The target is the BAH domain of Candida albicans origin recognition complex subunit 1: EEFKVGDTIEITQGKGPEDPTTEYGLITEIKFGNSEFIEVIVDWFIRSSEIVGMPNDFFADNELLLTPFRSEVKFIDFIRPINVLSESQFADVVIDESNSHSTFLVKRATDNEGNFSDIFD

The starting design is a 90-residue minibinder: MKSQEELFEELKKLAKENPELVKEAFEELVKELKEKFGPRKDYKEFIEVLENSEPEEVIEEGGGEGREILVILMNLLKKIKEKIKEKKKQ

Computed backbone of the complex, before any changes:
């Protein structure tokens, strides 16, 4: 299993074996300087449900937003790739139980204040 | 600039300039998060920590914390800006 810059991935962020928290990120840099652990820079996505103060129908189901927030994560925390689709690609896909946990729409980014901007192909 | 540092600095400034507004926004945010995520057992402990925190504490932790805190602080700034706009309309 190989990962590269531009891949979108699910990453464990739990603080112990009983914490199943995962989050989604876009790989922007891979660091090779430390032989013990490979470290990666990701830009975080957020789930549309994590933005407060919006009507329930403002976002599509399975929509993520790209944020300007980034972190260094360890390669060992990567779980699996996810399938991030543009709006035009998402229109051609039917979301069901077989893909709802791994297929997401990203058509918007946020800034630090939660203002939205469109992501165009 | 859209750096995490810019978010933290603006929130620190607002907390000094208008601590009551920031506290009000934080309390409303925690209430909304509790309504959205409170029934979920995997978030219950996190929500309880937020309920028992002062906003200044959360803002200070944001400089060294993971993704979850950054998302909370983004929502807080969004809510503060909305409240400022509401006051200007009145």
């Amino acid at each position: 299993e190989e990962f590269k810059v531009g891949d979108t991935i699910e990453i464990t962020q739990g603080k112990g074996p009983e914490d199943p928290t995962t989050e989604y990120g876009l790989i922007t840099e891979i660091k090779f300087g430390n032989s013990e652990f490979i470290e990666v820079i990701v830009d975080w996505f957020i789930r549309s449900s994590e933005i407060v103060g919006m009507p329930n129908d403002f976002f599509a189901d399975n929509e993520l937003l790209l944020t300007p927030f980034r972190s260094e994560v360890k390669f060992i925390d990567f779980i699996r790739p996810i399938n991030v689709l543009s709006e035009s690609q998402f229109a051609d896909v039917v979301i069901d139980e077989s893909n709802s946990h791994s297929t997401f729409l990203v058509k918007r980014a946020t800034d630090n204040e939660g203002n939205f901007s469109d992501i165009f192909d | 600039m859209k750096s995490q540092e810019e978010l933290f600095e603006e929130l620190k400034k607002l907390a000094k300039e208008n601590p009551e507004l920031v506290k009000e926004a934080f309390e409303e945010l925690v209430k909304e998060l509790k309504e959205k995520f409170g029934p979920r057992k995997d978030y219950k402990e996190f929500i309880e920590v937020l309920e028992n925190s002062e906003p200044e504490e959360v803002i200070e932790e944001g400089g060294g914390e993971g993704r979850e805190i950054l998302v909370i602080l983004m929502n807080l700034l969004k809510k503060i800006k909305e409240k400022i706009k509401e006051k200007k309309k009145q």

The binder's helices 1 and 5 meet at the target's F69, while helix 2 lies against target V52. Helix 5 also covers the target's hydrophobic W44 and I46, near its acidic E23 and E50. All structures and binding changes here are computed, not measured in the lab.

## Mutant 1: Q4E and L7F

With Q4E and L7F, predicted affinity falls far below that of the starting design, the current lead. Both original residues touch target F69, and binder Q4 hydrogen-bonds to the backbone of target R70. The mutant cannot be placed reliably, leaving the cause open.

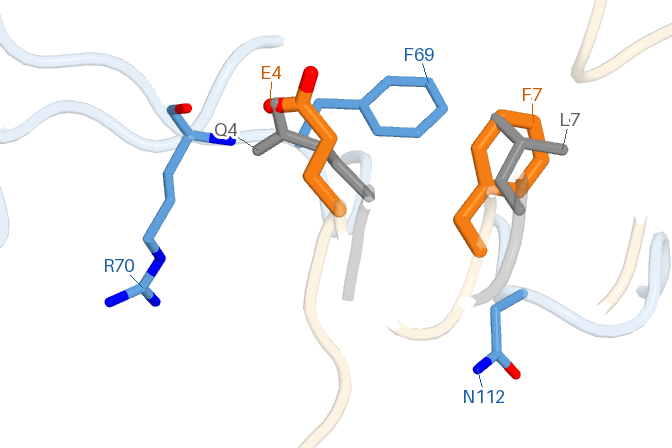
Q4E and L7F, with old side chains in gray, new ones in orange, and target F69, R70 and N112 in blue. The close-ups each come from a single predicted structure, whose polar contacts are dashed; the description keeps to bonds found in a majority of the models.

## Mutant 2: L7Q

Carrying L7Q, the binder is expected to bind much less readily. Leucine rests against target F69 and N112. No dependable pose emerges, but a polar amide is plausibly a poor partner for that aromatic ring.

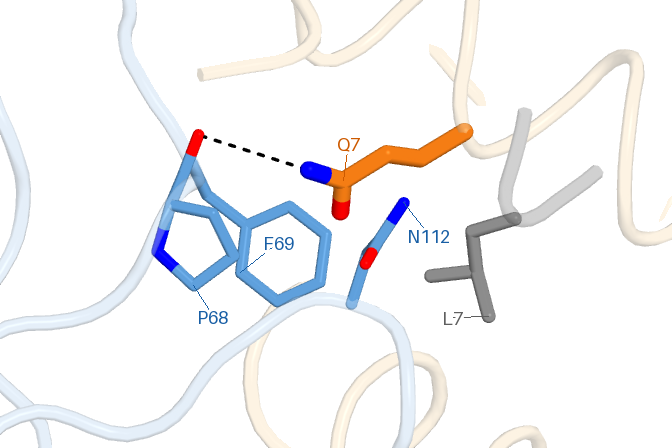
L7Q beside target P68, F69 and N112.

## Mutant 3: E6S and V71N

Following E6S and V71N, modelled binding is far weaker than the current lead's. Binder E6 only grazes target N112, as binder V71 does target I46 and E50. With the new pose uncertain, these light contacts don't explain the loss.

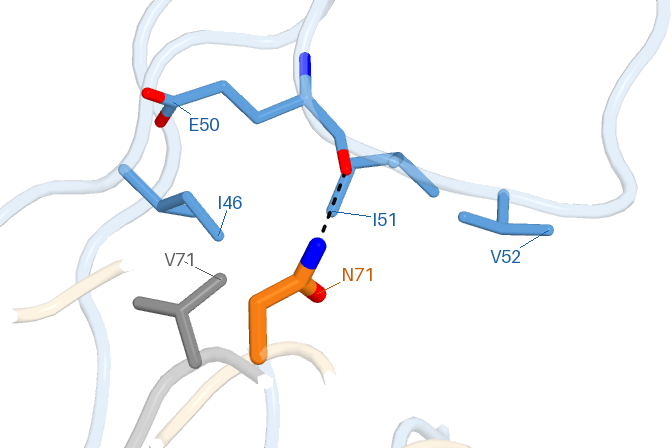
V71N near target I46, E50, I51 and V52.

## Mutant 4: Q4L and R67I

The Q4L and R67I substitutions sharply reduce predicted affinity. Leucine cannot make glutamine's hydrogen bond to target R70, nor isoleucine the arginine's salt bridges to target E23 and E50. Either could matter, and there is no trustworthy pose to inspect.

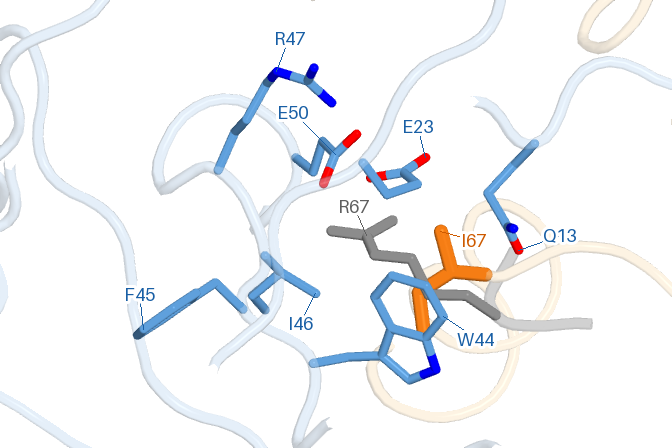
R67I among target E23, W44, I46 and E50.

## Mutant 5: R67F and N75Q

R67F with N75Q is predicted to make a better binder. Phenylalanine gives up the salt bridges but nestles against target E23, W44, F45, I46 and F69, a largely hydrophobic patch. Glutamine keeps asparagine's hydrogen bonds to the backbone of target E50 and V52. Both substitutions enter the current lead, though this mutant cannot separate their effects.

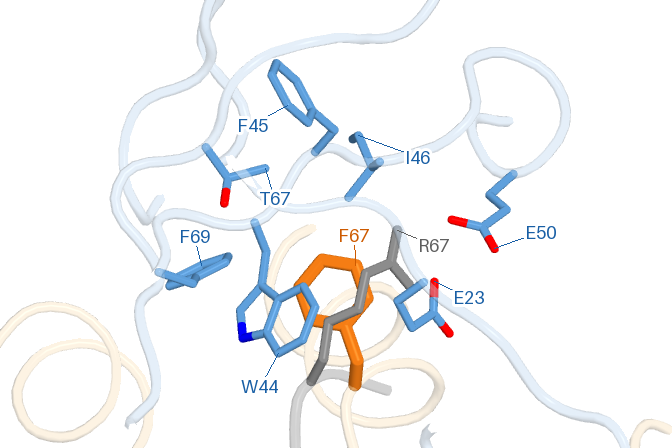
R67F among target E23, W44, F45, I46 and F69.

## Mutant 6: Q4L

With Q4L alone, computed affinity drops steeply, and no reliable pose remains. Glutamine touches target F69 while bonding to the backbone of target R70, so this spot may need a polar tip.

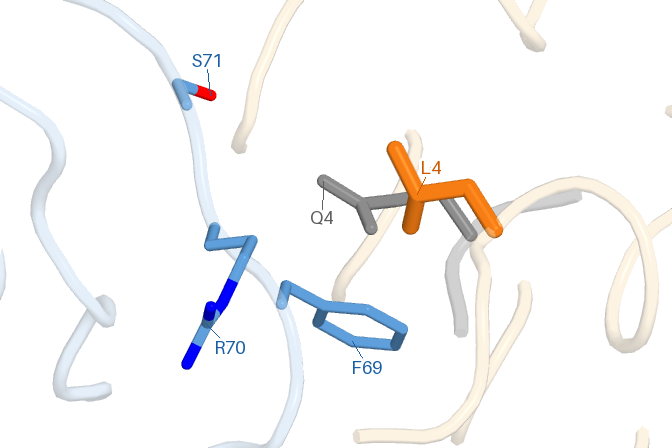
Q4L beside target F69, R70 and S71.

## Mutant 7: E65Y

Given E65Y, the binder is expected to bind about as before. Either side chain in this loop only brushes target K15, which may explain the indifference. The current lead stays.

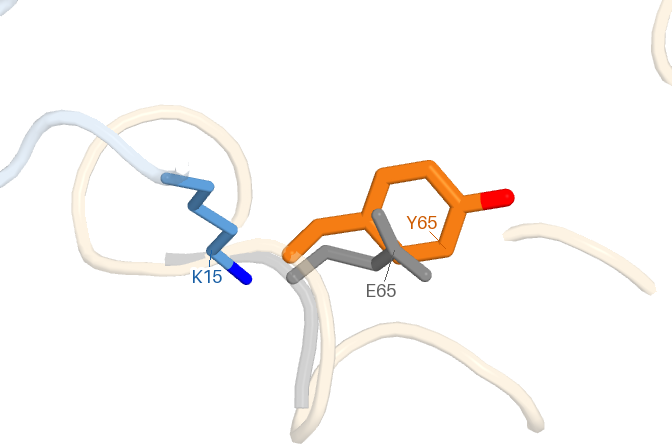
E65Y near target K15.

## Mutant 8: Q4E and M74Y

After Q4E and M74Y, the target is predicted to be bound far less well. Binder position 4 switches its hydrogen bond from target R70 to S71. Tyrosine keeps methionine's contacts with target F69 and G114 but trades E113 for T110, and its rigid ring may fit less comfortably.

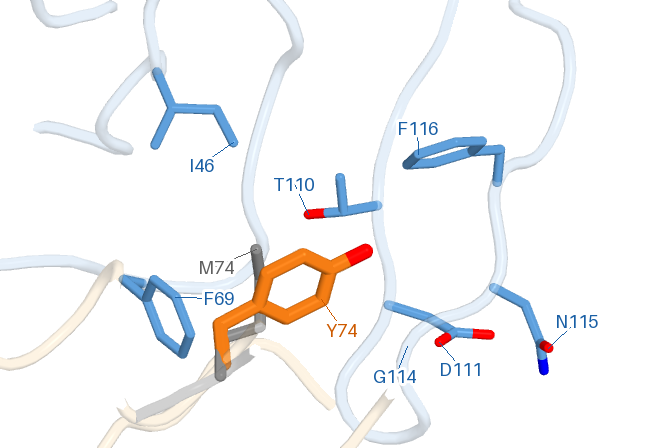
M74Y among target I46, F69, T110 and G114.

## Mutant 9: Q4W

The Q4W substitution greatly reduces modelled affinity. Tryptophan still touches target F69 but loses the bond to target R70, which binder S3 now engages. The bulky ring may be displacing the start of helix 1.

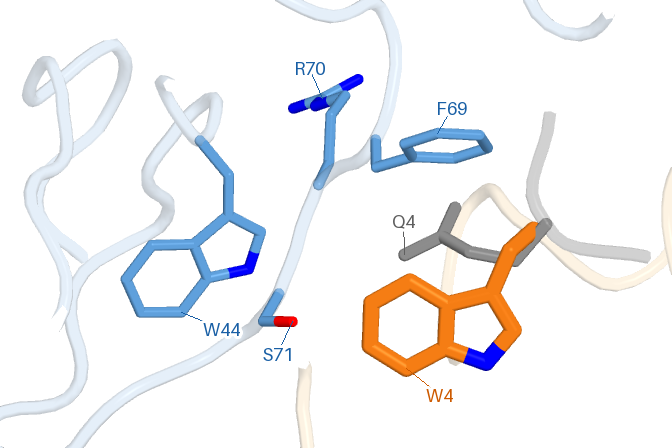
Q4W near target W44, F69, R70 and S71.

## Mutant 10: E6Y

E6Y is predicted to be roughly neutral and is not kept. A hydrogen bond to target N112 gives way to contact with target N112 and E113 and a bond to the latter, apparently an even trade.

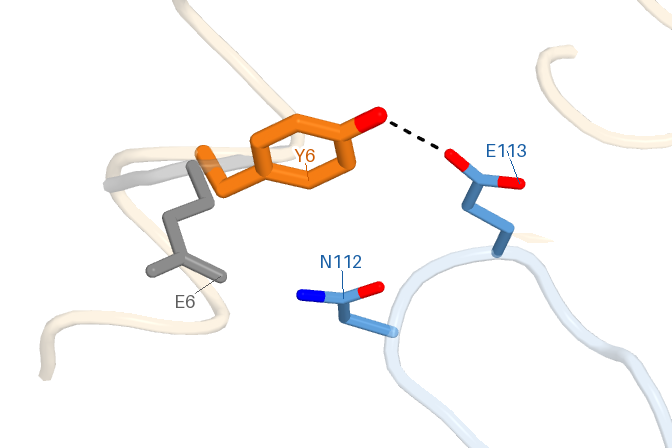
E6Y beside target N112 and E113.

## Mutant 11: Q4E

With Q4E alone, predicted affinity holds about steady, and the current lead stays. Glutamate remains against target F69 without bonding to target R70, so size and polarity seem to matter more than that bond. This points to M74Y as the problem in mutant 8 and, less directly, L7F in mutant 1.

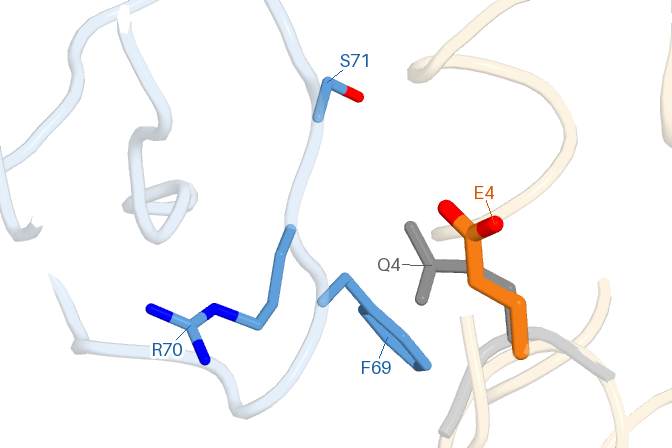
Q4E beside target F69, R70 and S71.

## Mutant 12: F67A

Carrying F67A, the binder is expected to bind less readily. Alanine still reaches target E23 and W44 but not F45, I46 or F69, probably leaving the hydrophobic patch underfilled.

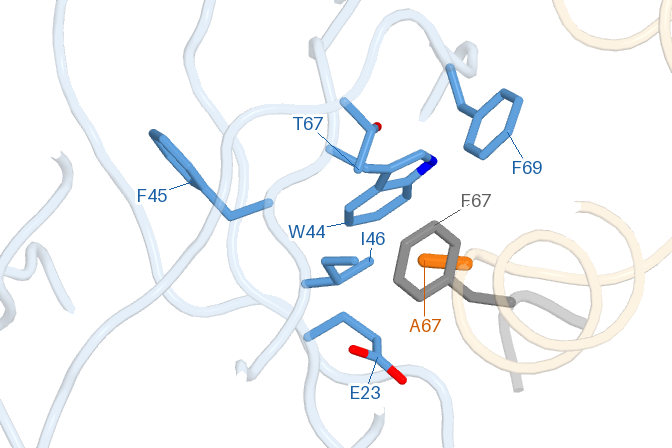
F67A among target E23, W44, F45, I46 and F69.

## Mutant 13: F37L and Q75N

Following F37L and Q75N, modelled binding is weaker than the current lead's. In helix 2, leucine keeps phenylalanine's contact with target E50 but loses S49. Asparagine makes the same backbone bonds as glutamine and also touches target V52. Neither substitution can be singled out.

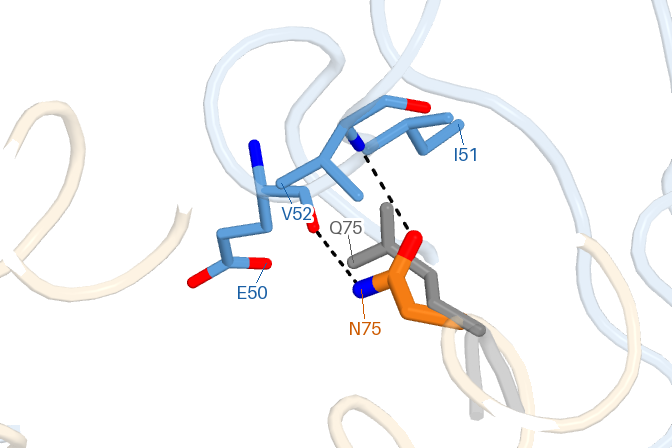
Q75N beside target E50, I51 and V52.

## Mutant 14: S3T

The S3T substitution reduces predicted affinity. Threonine keeps serine's contacts with target P68 and F69 and adds target N112, which loses its hydrogen bond to binder E6. The extra methyl may nudge helix 1, but the contacts give no clear answer.

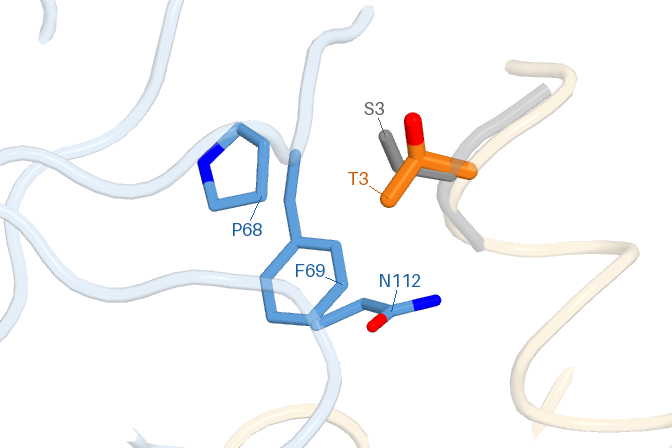
S3T near target P68, F69 and N112.

## Mutant 15: L70G

L70G is predicted to make a much worse binder. Leucine leans on target F69, which glycine scarcely reaches. The loss likely reflects missing hydrophobic contact, perhaps along with a floppier helix 5.

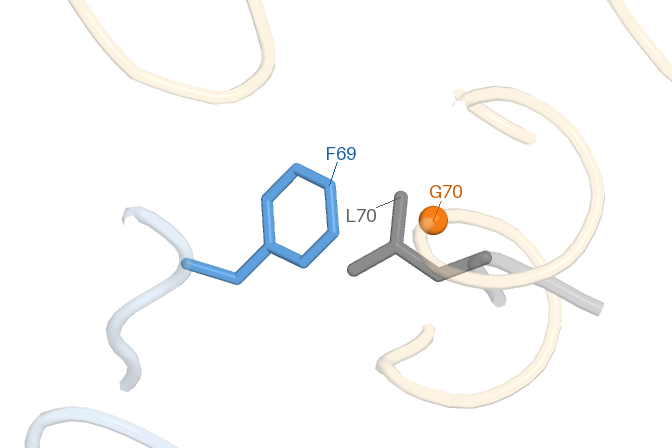
L70G beside target F69.

## Mutant 16: L70V

With L70V, computed affinity improves slightly, and the substitution joins the current lead. Valine preserves the contact with target F69, so a smaller hydrophobic group seems sufficient. The contacts don't explain the gain itself.

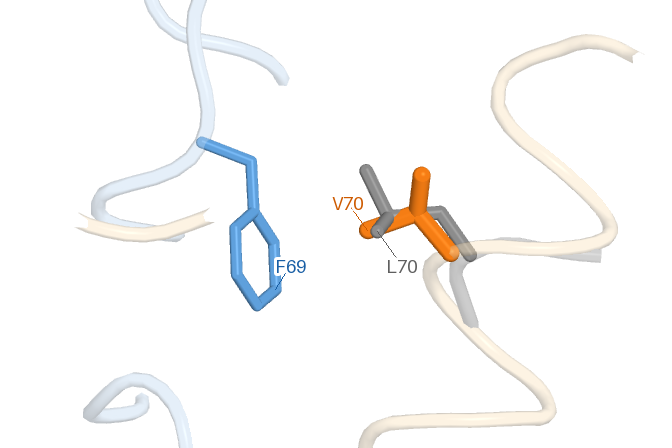
L70V beside target F69.

## Mutant 17: F67R

Given F67R, the binder is expected to bind less readily. Arginine recovers its salt bridges to target E23 and E50, but loses target F69 and sits near the target's positive R47. This supports a contribution from phenylalanine in mutant 5.

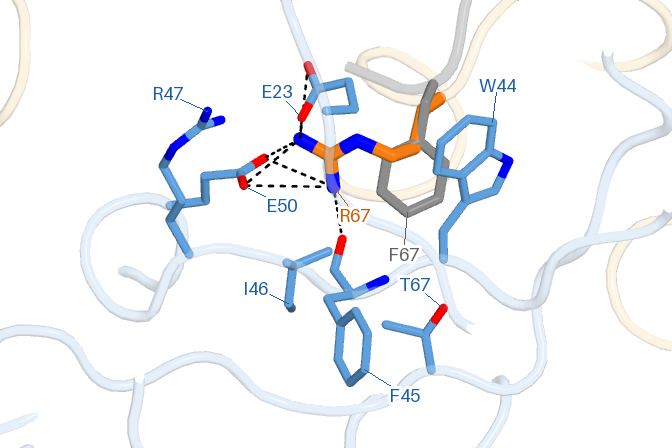
F67R among target E23, W44, I46, R47 and E50.

## Mutant 18: E68K

After E68K, the target is predicted to be bound better than by the current lead, so the substitution is kept. In helix 5, glutamate sits near the like-charged target E23, whereas lysine forms salt bridges with target E23 and E50. That attraction presumably outweighs having target R47 nearby.

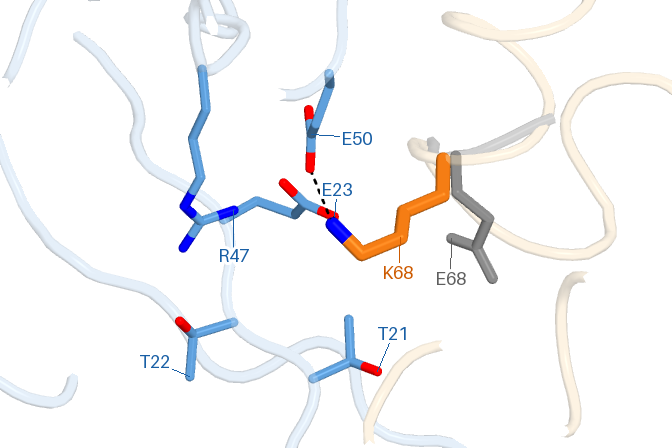
E68K near target E23, R47 and E50.

## What this target wants

The best design carries R67F, E68K, L70V and N75Q: MKSQEELFEELKKLAKENPELVKEAFEELVKELKEKFGPRKDYKEFIEVLENSEPEEVIEEGGGEGFKIVVILMQLLKKIKEKIKEKKKQ

Its interface is confidently modelled, and its predicted binding is far better than the starting design's.

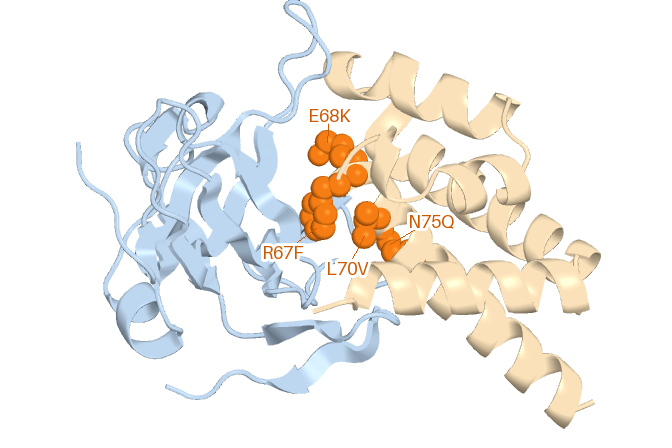
The final complex, with the target in pale blue, the binder in pale orange, and side chains that differ from the start as orange spheres.

The predictions favor a hydrophobic collar around target F69, built from binder L7, F67, V70 and M74. At binder position 67, an aromatic ring does better than alanine or arginine. Positive charge is favored next door at 68, where lysine reaches target E23 and E50 while the ring covers the hydrophobic patch.

Binder position 4 prefers a medium-sized polar side chain, glutamine or glutamate. Along target S49 to V52, binder F37 and Q75 do better as a pair than leucine and asparagine. Binder positions 6 and 65 accept tyrosine with little effect.

The predictions argue against leucine or tryptophan at binder position 4, threonine at 3, glutamine at 7 and glycine at 70. By inference, aromatic rings at 74, and perhaps at 7, are also best avoided: around target F69, shape appears to matter alongside hydrophobicity.